A tyrosine lies among the hydrophobic side chains of this site on an archaeal DUF424 domain-containing protein, offering a partner both an aromatic ring and a hydrogen-bonding hydroxyl. The surrounding surface is mostly strands and loops, and the binder is a helical miniprotein of 94 residues. All structures here are models, and the effects on binding are estimates that no experiment has tested.

Target sequence: MWSEVTYKGQVRLADMYYSRSIQYQGSLMINICDAELIGSRIREGNLEVEISKDYFHERIGEEDAIALLRSCSIANLVGKRIVAKALEMRLASPHSVRYINGVPFLMLFKFVHTY

Starting binder sequence: NIYNKAKKALLAQLKEISKMATKKRKYKLIQTFAVFAANLMEEVKELVEDEEEVEKIKKKLAKKVRKELKKILGGDSDDDKKLIEIVMNYVFGN

That tyrosine is the target's Y55. The binder meets it with helices 1 and 2, which supply most of the interface, while helix 4 touches the target near L47.

## Trial 1: Two positions on helix 1

A6V and E16Q together reduce predicted binding. The valine reaches the target's F109, which alanine only grazes. Glutamine stays against the target's I22 but, lacking a charge, gives up the salt bridge to R20. That loss is a plausible cause, although the edits are not tested separately.

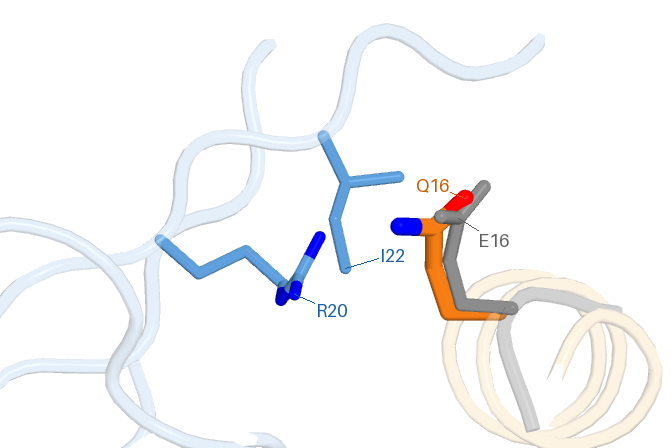
E16Q beside the target's R20 and I22, with the old side chain in gray, the new one in orange and target residues in blue. Only one of the repeated predictions is pictured each time, with dashes for its possible hydrogen bonds; only those that persist from model to model count as bonds in the text.

## Trial 2: Arginine at position 5

K5R leaves predicted binding essentially unchanged. In helix 1, arginine keeps lysine's contact with the target's F109 and hydrogen-bonds to the backbone of S73 and K110, but no longer rests against I74 or F111. Either long, positive side chain seems to serve, and lysine stays.

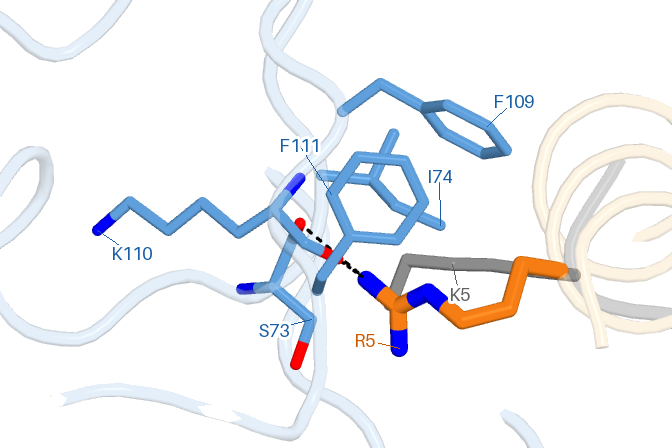
K5R with the target's S73, I74, F109, K110 and F111.

## Trial 3: Reshaping hydrophobic side chains

I2T, L29I, F36L and L40Y greatly reduce predicted binding. The binder's residues 2, 29 and 40 keep their partners. In helix 2, leucine at 36 retains the target's Y55 and N76 but loses F56, L77, V78 and F105. Helix 1 also sheds hydrogen bonds. Thinner packing may contribute, but no single edit can be blamed.

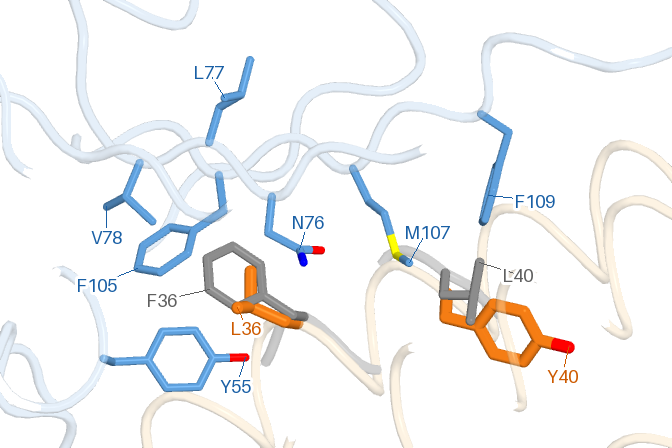
F36L and L40Y among the target's Y55, N76, F105, M107 and F109.

## Trial 4: A shorter acid

With E42D, predicted binding is about the same. The shorter side chain in helix 2 no longer lies along the target's R98, yet still forms the salt bridge, suggesting that charge matters more than length here. The edit is not kept.

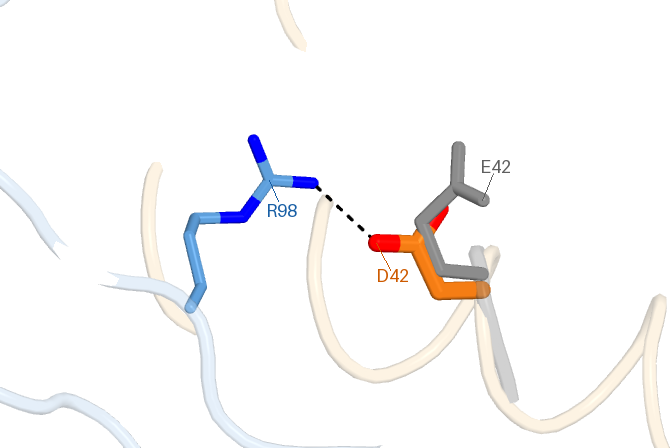
E42D facing the target's R98.

## Trial 5: Trimming both helices

K8A with F36L leaves predicted binding effectively unchanged, and neither is adopted. Alanine in helix 1 still touches the target's Y24 but loses lysine's hydrogen bonds to Q25 and S27. Leucine at 36 holds Y55, N76 and, this time, F105. Phenylalanine thus appears replaceable, and F36L alone is unlikely to explain trial 3.

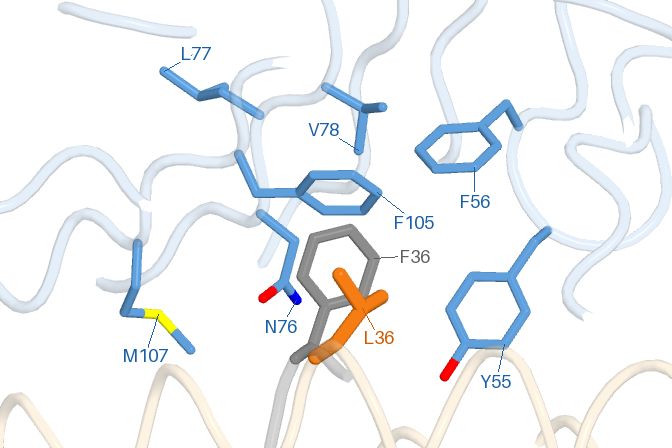
F36L with the target's Y55, F56, N76, L77, V78 and F105.

## Trial 6: Smaller residues at 13 and 42

Predicted binding is sharply reduced by Q13A and E42T. Glutamine in helix 1 lies against the target's M29 and Y55 and hydrogen-bonds to N31 and Y55, whereas alanine merely brushes M29. Threonine at 42 cannot form the salt bridge to the target's R98. Both helices lose a polar anchor, and either loss could matter.

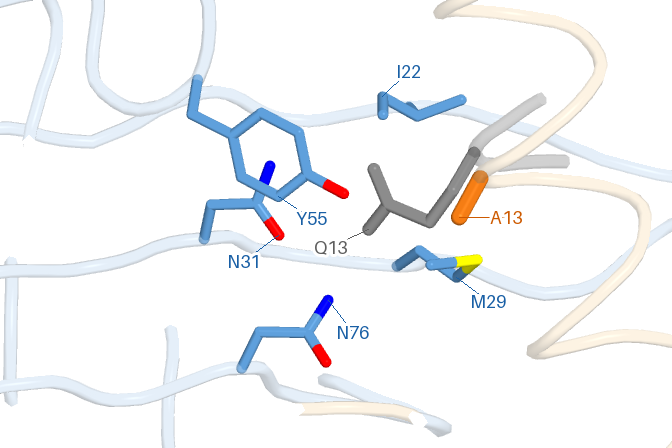
Q13A near the target's M29, N31, Y55 and N76.

## Trial 7: Arginine and an amide

K5R and E43Q improve predicted binding, and both are carried forward. Arginine touches the target's F109 and F111 and bonds to the K110 backbone. In helix 2, glutamine trades glutamate's hydrogen bond to the target's S96 for one to the M107 backbone, while the binder's N39 gains backbone bonds to both residues.

Since K5R alone makes no clear difference, the gain probably comes from E43Q or the pairing. An amide can donate hydrogen bonds to backbone carbonyls, which a carboxylate cannot.

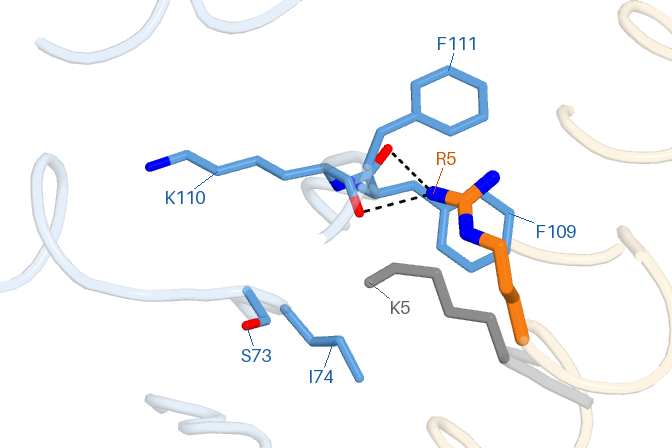
K5R alongside the target's I74, F109, K110 and F111.

## Trial 8: Edits across three helices

A9G, F33Y, Q43E and Y90A reduce predicted binding relative to the best design so far. Glutamate at 43 returns to bonding with the target's S96 instead of the M107 backbone. Glycine at 9 loosens contact with I74, and alanine in helix 4 gives up tyrosine's packing against E44 and L47 and its bond to R98. Either ring at 33 hardly reaches Y55. The result fits a preference for the amide at 43 without isolating it.

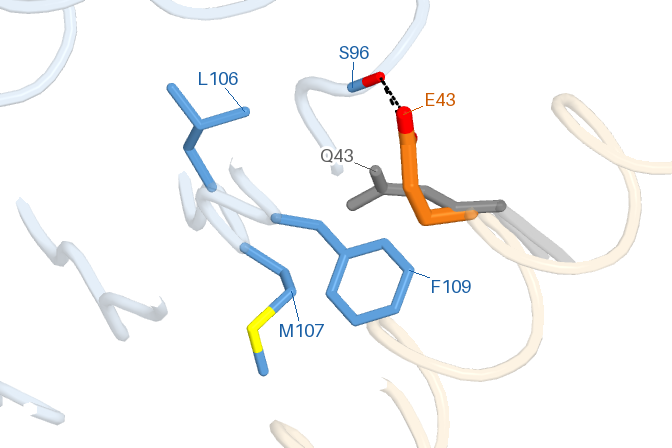
Q43E with the target's S96, L106, M107 and F109.

## Trial 9: Positions 5, 12, 25 and 31

The combination R5Q, A12S, R25K and Q31I reduces predicted binding. Serine at 12 still meets the target's Y24, and lysine at 25 still pairs with D54. However, glutamine at 5 loses the bond to the target's K110 backbone, and isoleucine at 31, in helix 2, cannot make the one to the E48 backbone. These lost bonds offer a likely explanation.

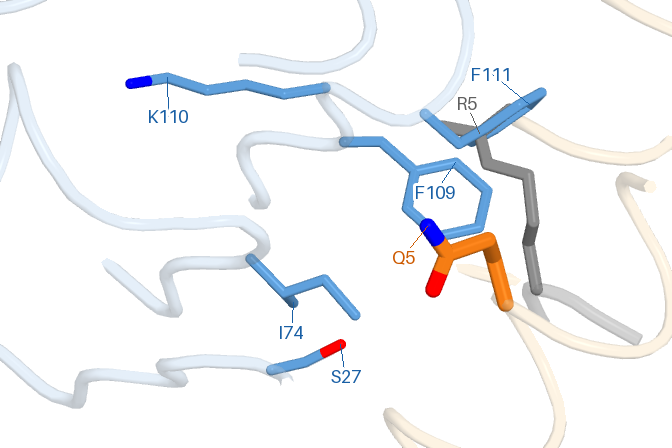
R5Q near the target's F109, K110 and F111.

## Trial 10: A shorter amide

Q13N on its own improves predicted binding and joins the best design so far. Asparagine remains against the target's M29, but hydrogen-bonds to Y55 and N76 where glutamine bonds to N31. Being one methylene shorter, it appears to place its amide more favorably between helix 1 and the target.

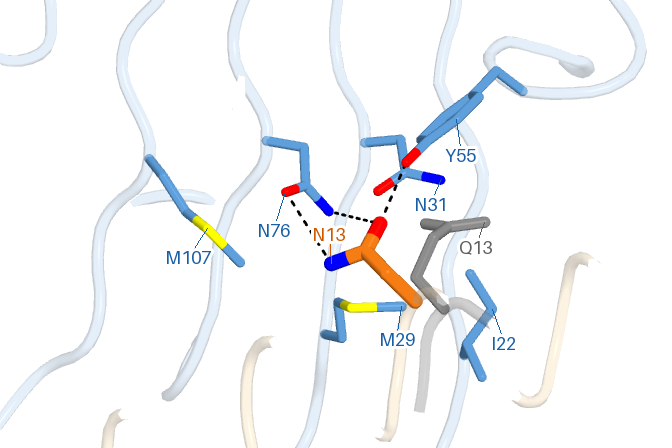
Q13N among the target's M29, N31, Y55 and N76.

## Trial 11: Moving a negative charge

E16I and Y90D bring a large reduction in predicted binding. Isoleucine touches the target's I22 and M29 but forfeits the R20 salt bridge. Aspartate in helix 4 pairs with the target's R98, at the cost of tyrosine's packing against E44, L47 and R98. The new contacts apparently cannot make up for the old ones.

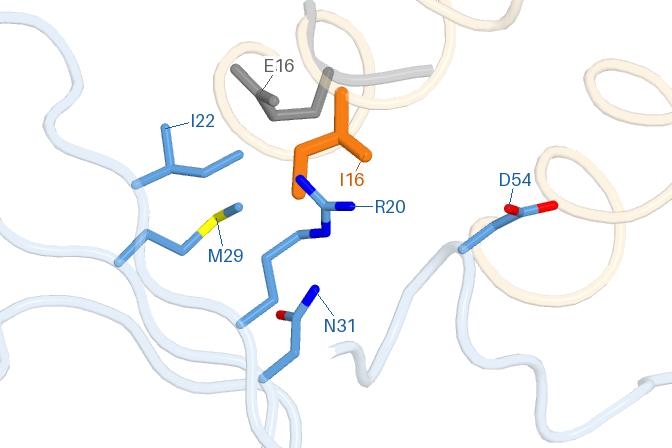
E16I beside the target's R20, I22 and M29.

## Trial 12: Three rings and an acid

Predicted binding is virtually unchanged by K8W, K15F, Q31H and E42D, so none is retained. Tryptophan exchanges lysine's hydrogen bonds for added contact with the target's I74 and V112. The others preserve their main roles: phenylalanine lies against the target's Y24, histidine bonds to the E48 backbone, and aspartate pairs with R98.

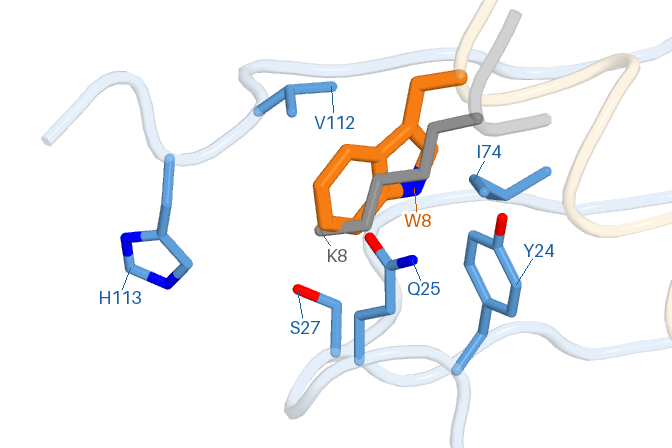
K8W with the target's Y24, Q25, S27, I74 and V112.

## Trial 13: Charge and bulk

N13D, V35F, E42R and Q43D strongly reduce predicted binding. Aspartate at 13 gains a salt bridge to the target's R20 but loses N76. Phenylalanine at 35, in helix 2, spreads beyond I100 and F105 to I42, E44, L47 and V49. Against these additions, arginine at 42 sets a positive charge beside the target's R98, and aspartate at 43 loses the M107 backbone bond. Repulsion and lost bonds may dominate, though crowding at 35 is also possible.

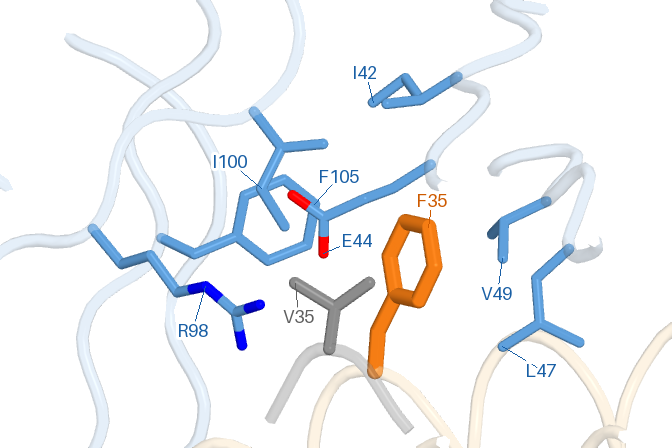
V35F surrounded by the target's I42, E44, L47, V49, I100 and F105.

## Trial 14: Arginine at position 15

K15R leaves predicted binding about the same and is set aside. Arginine rests against the target's Y24 as lysine does, and as phenylalanine does in trial 12. This helix 1 position seems to accept varied side chains that can reach the ring.

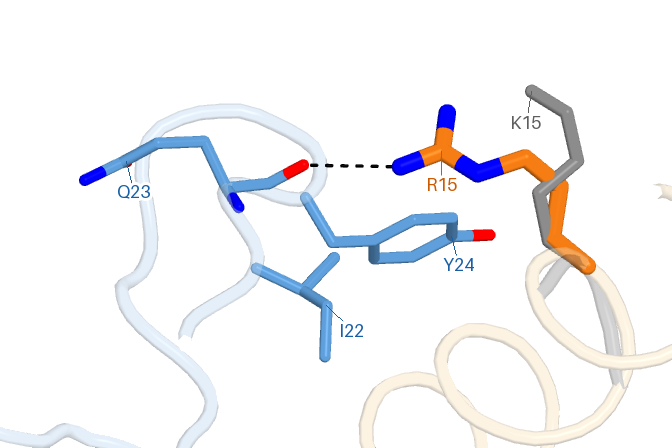
K15R next to the target's I22, Q23 and Y24.

## Trial 15: Position 15 with helix 2

With K15R, Q31R, T32S and Q43I, predicted binding is greatly reduced. Arginine at 15 adds a bond to the target's Q23 backbone and is tolerated alone, so suspicion falls on helix 2. Residues 31 and 43 lose their bonds to the target's backbone at E48 and M107. Serine at 32 keeps the E50 backbone bond but, without threonine's methyl group, loses contact with V49 and Y55.

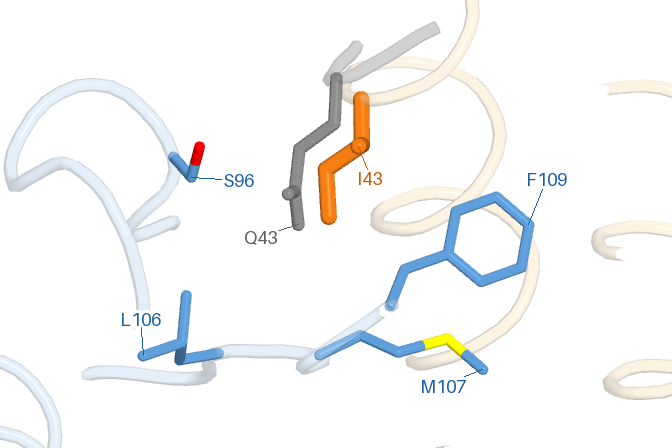
Q43I with the target's S96, L106, M107 and F109.

## Trial 16: Along helix 2

T32V, A38F, N39E and E46H markedly reduce predicted binding. Valine keeps threonine's packing but has no hydroxyl for the target's E50 backbone. Phenylalanine, like alanine, touches R98, and histidine at 46 finds no stable partner. Glutamate at 39 gives up asparagine's bonds to the S96 and M107 backbone and pairs with R98, while the binder's E42 loses that salt bridge. Backbone bonds are thus probably lost for little electrostatic return.

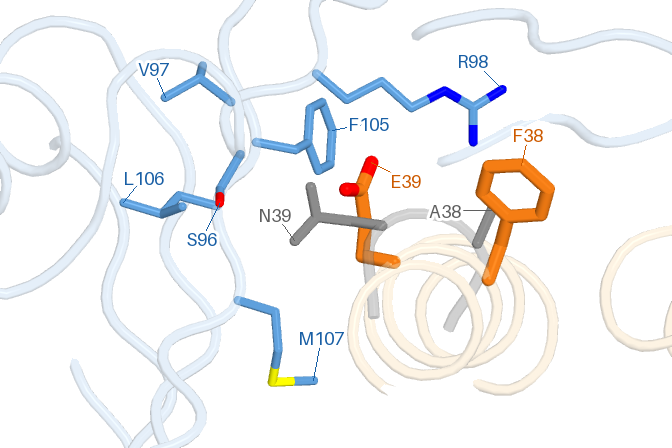
N39E and A38F near the target's S96, R98 and M107.

## Trial 17: Histidines and aspartates

K8H, L29D, F36H and E42D improve predicted binding, and all are kept. Histidine at 8 retains the target's Y24 and the S27 hydrogen bond while reaching I74 and V112. Histidine at 36 loses Y55, F56 and V78, but stays against N76, F105, L106 and M107 and adds a bond to the L77 backbone.

Aspartate at 29 touches the target's Y55 but no longer D54, and aspartate at 42 keeps the R98 salt bridge. The binder's N13 loses its Y55 bond, and R25 its D54 salt bridge. Rings that both pack and hydrogen-bond may explain the gain, but neither histidine is tested alone.

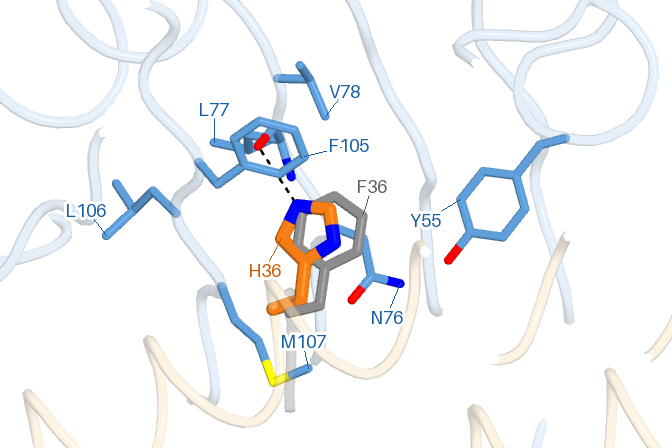
F36H among the target's N76, L77, F105, L106 and M107.

## What the target wants

The design from trial 17 is the best overall. It carries K5R, K8H, Q13N, L29D, F36H, E42D and E43Q, has a confidently modeled interface, and shows greatly improved predicted binding over the start.

Final binder sequence: NIYNRAKHALLANLKEISKMATKKRKYKDIQTFAVHAANLMDQVKELVEDEEEVEKIKKKLAKKVRKELKKILGGDSDDDKKLIEIVMNYVFGN

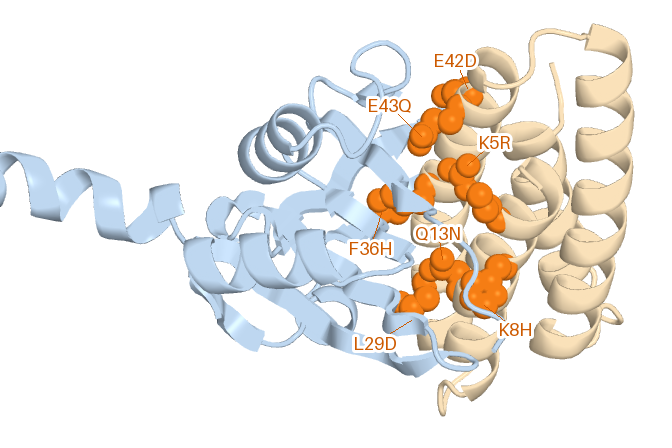
The final complex, with the target in pale blue, the binder in pale orange and side chains that differ from the start as orange spheres.

The predictions favor neutral hydrogen-bonding groups set among hydrophobic contacts. The clearest case is asparagine at binder position 13, beside the target's M29 and N76. Amides at 39 and 43 suit the exposed backbone at the target's S96 and M107, while glutamine or histidine at 31 suits that of E48. Histidines at 8 and 36 belong to the best combination, though both positions tolerate other residues.

The favored charges are glutamate at 16 for the target's R20, either acid at 42 for R98, and lysine or arginine at 5 near the K110 backbone. The best design also keeps the binder's T32, V35 and L40 against the target's hydrophobic surface, and Y90 against L47 and R98.

On the evidence of combined edits, the predictions argue against removing the charge at 16, removing or reversing it at 42, putting acids at 13, 39 or 43, and stripping the ring from 90. They give little reason to trade a hydrogen bond to the target's backbone for extra bulk or another salt bridge.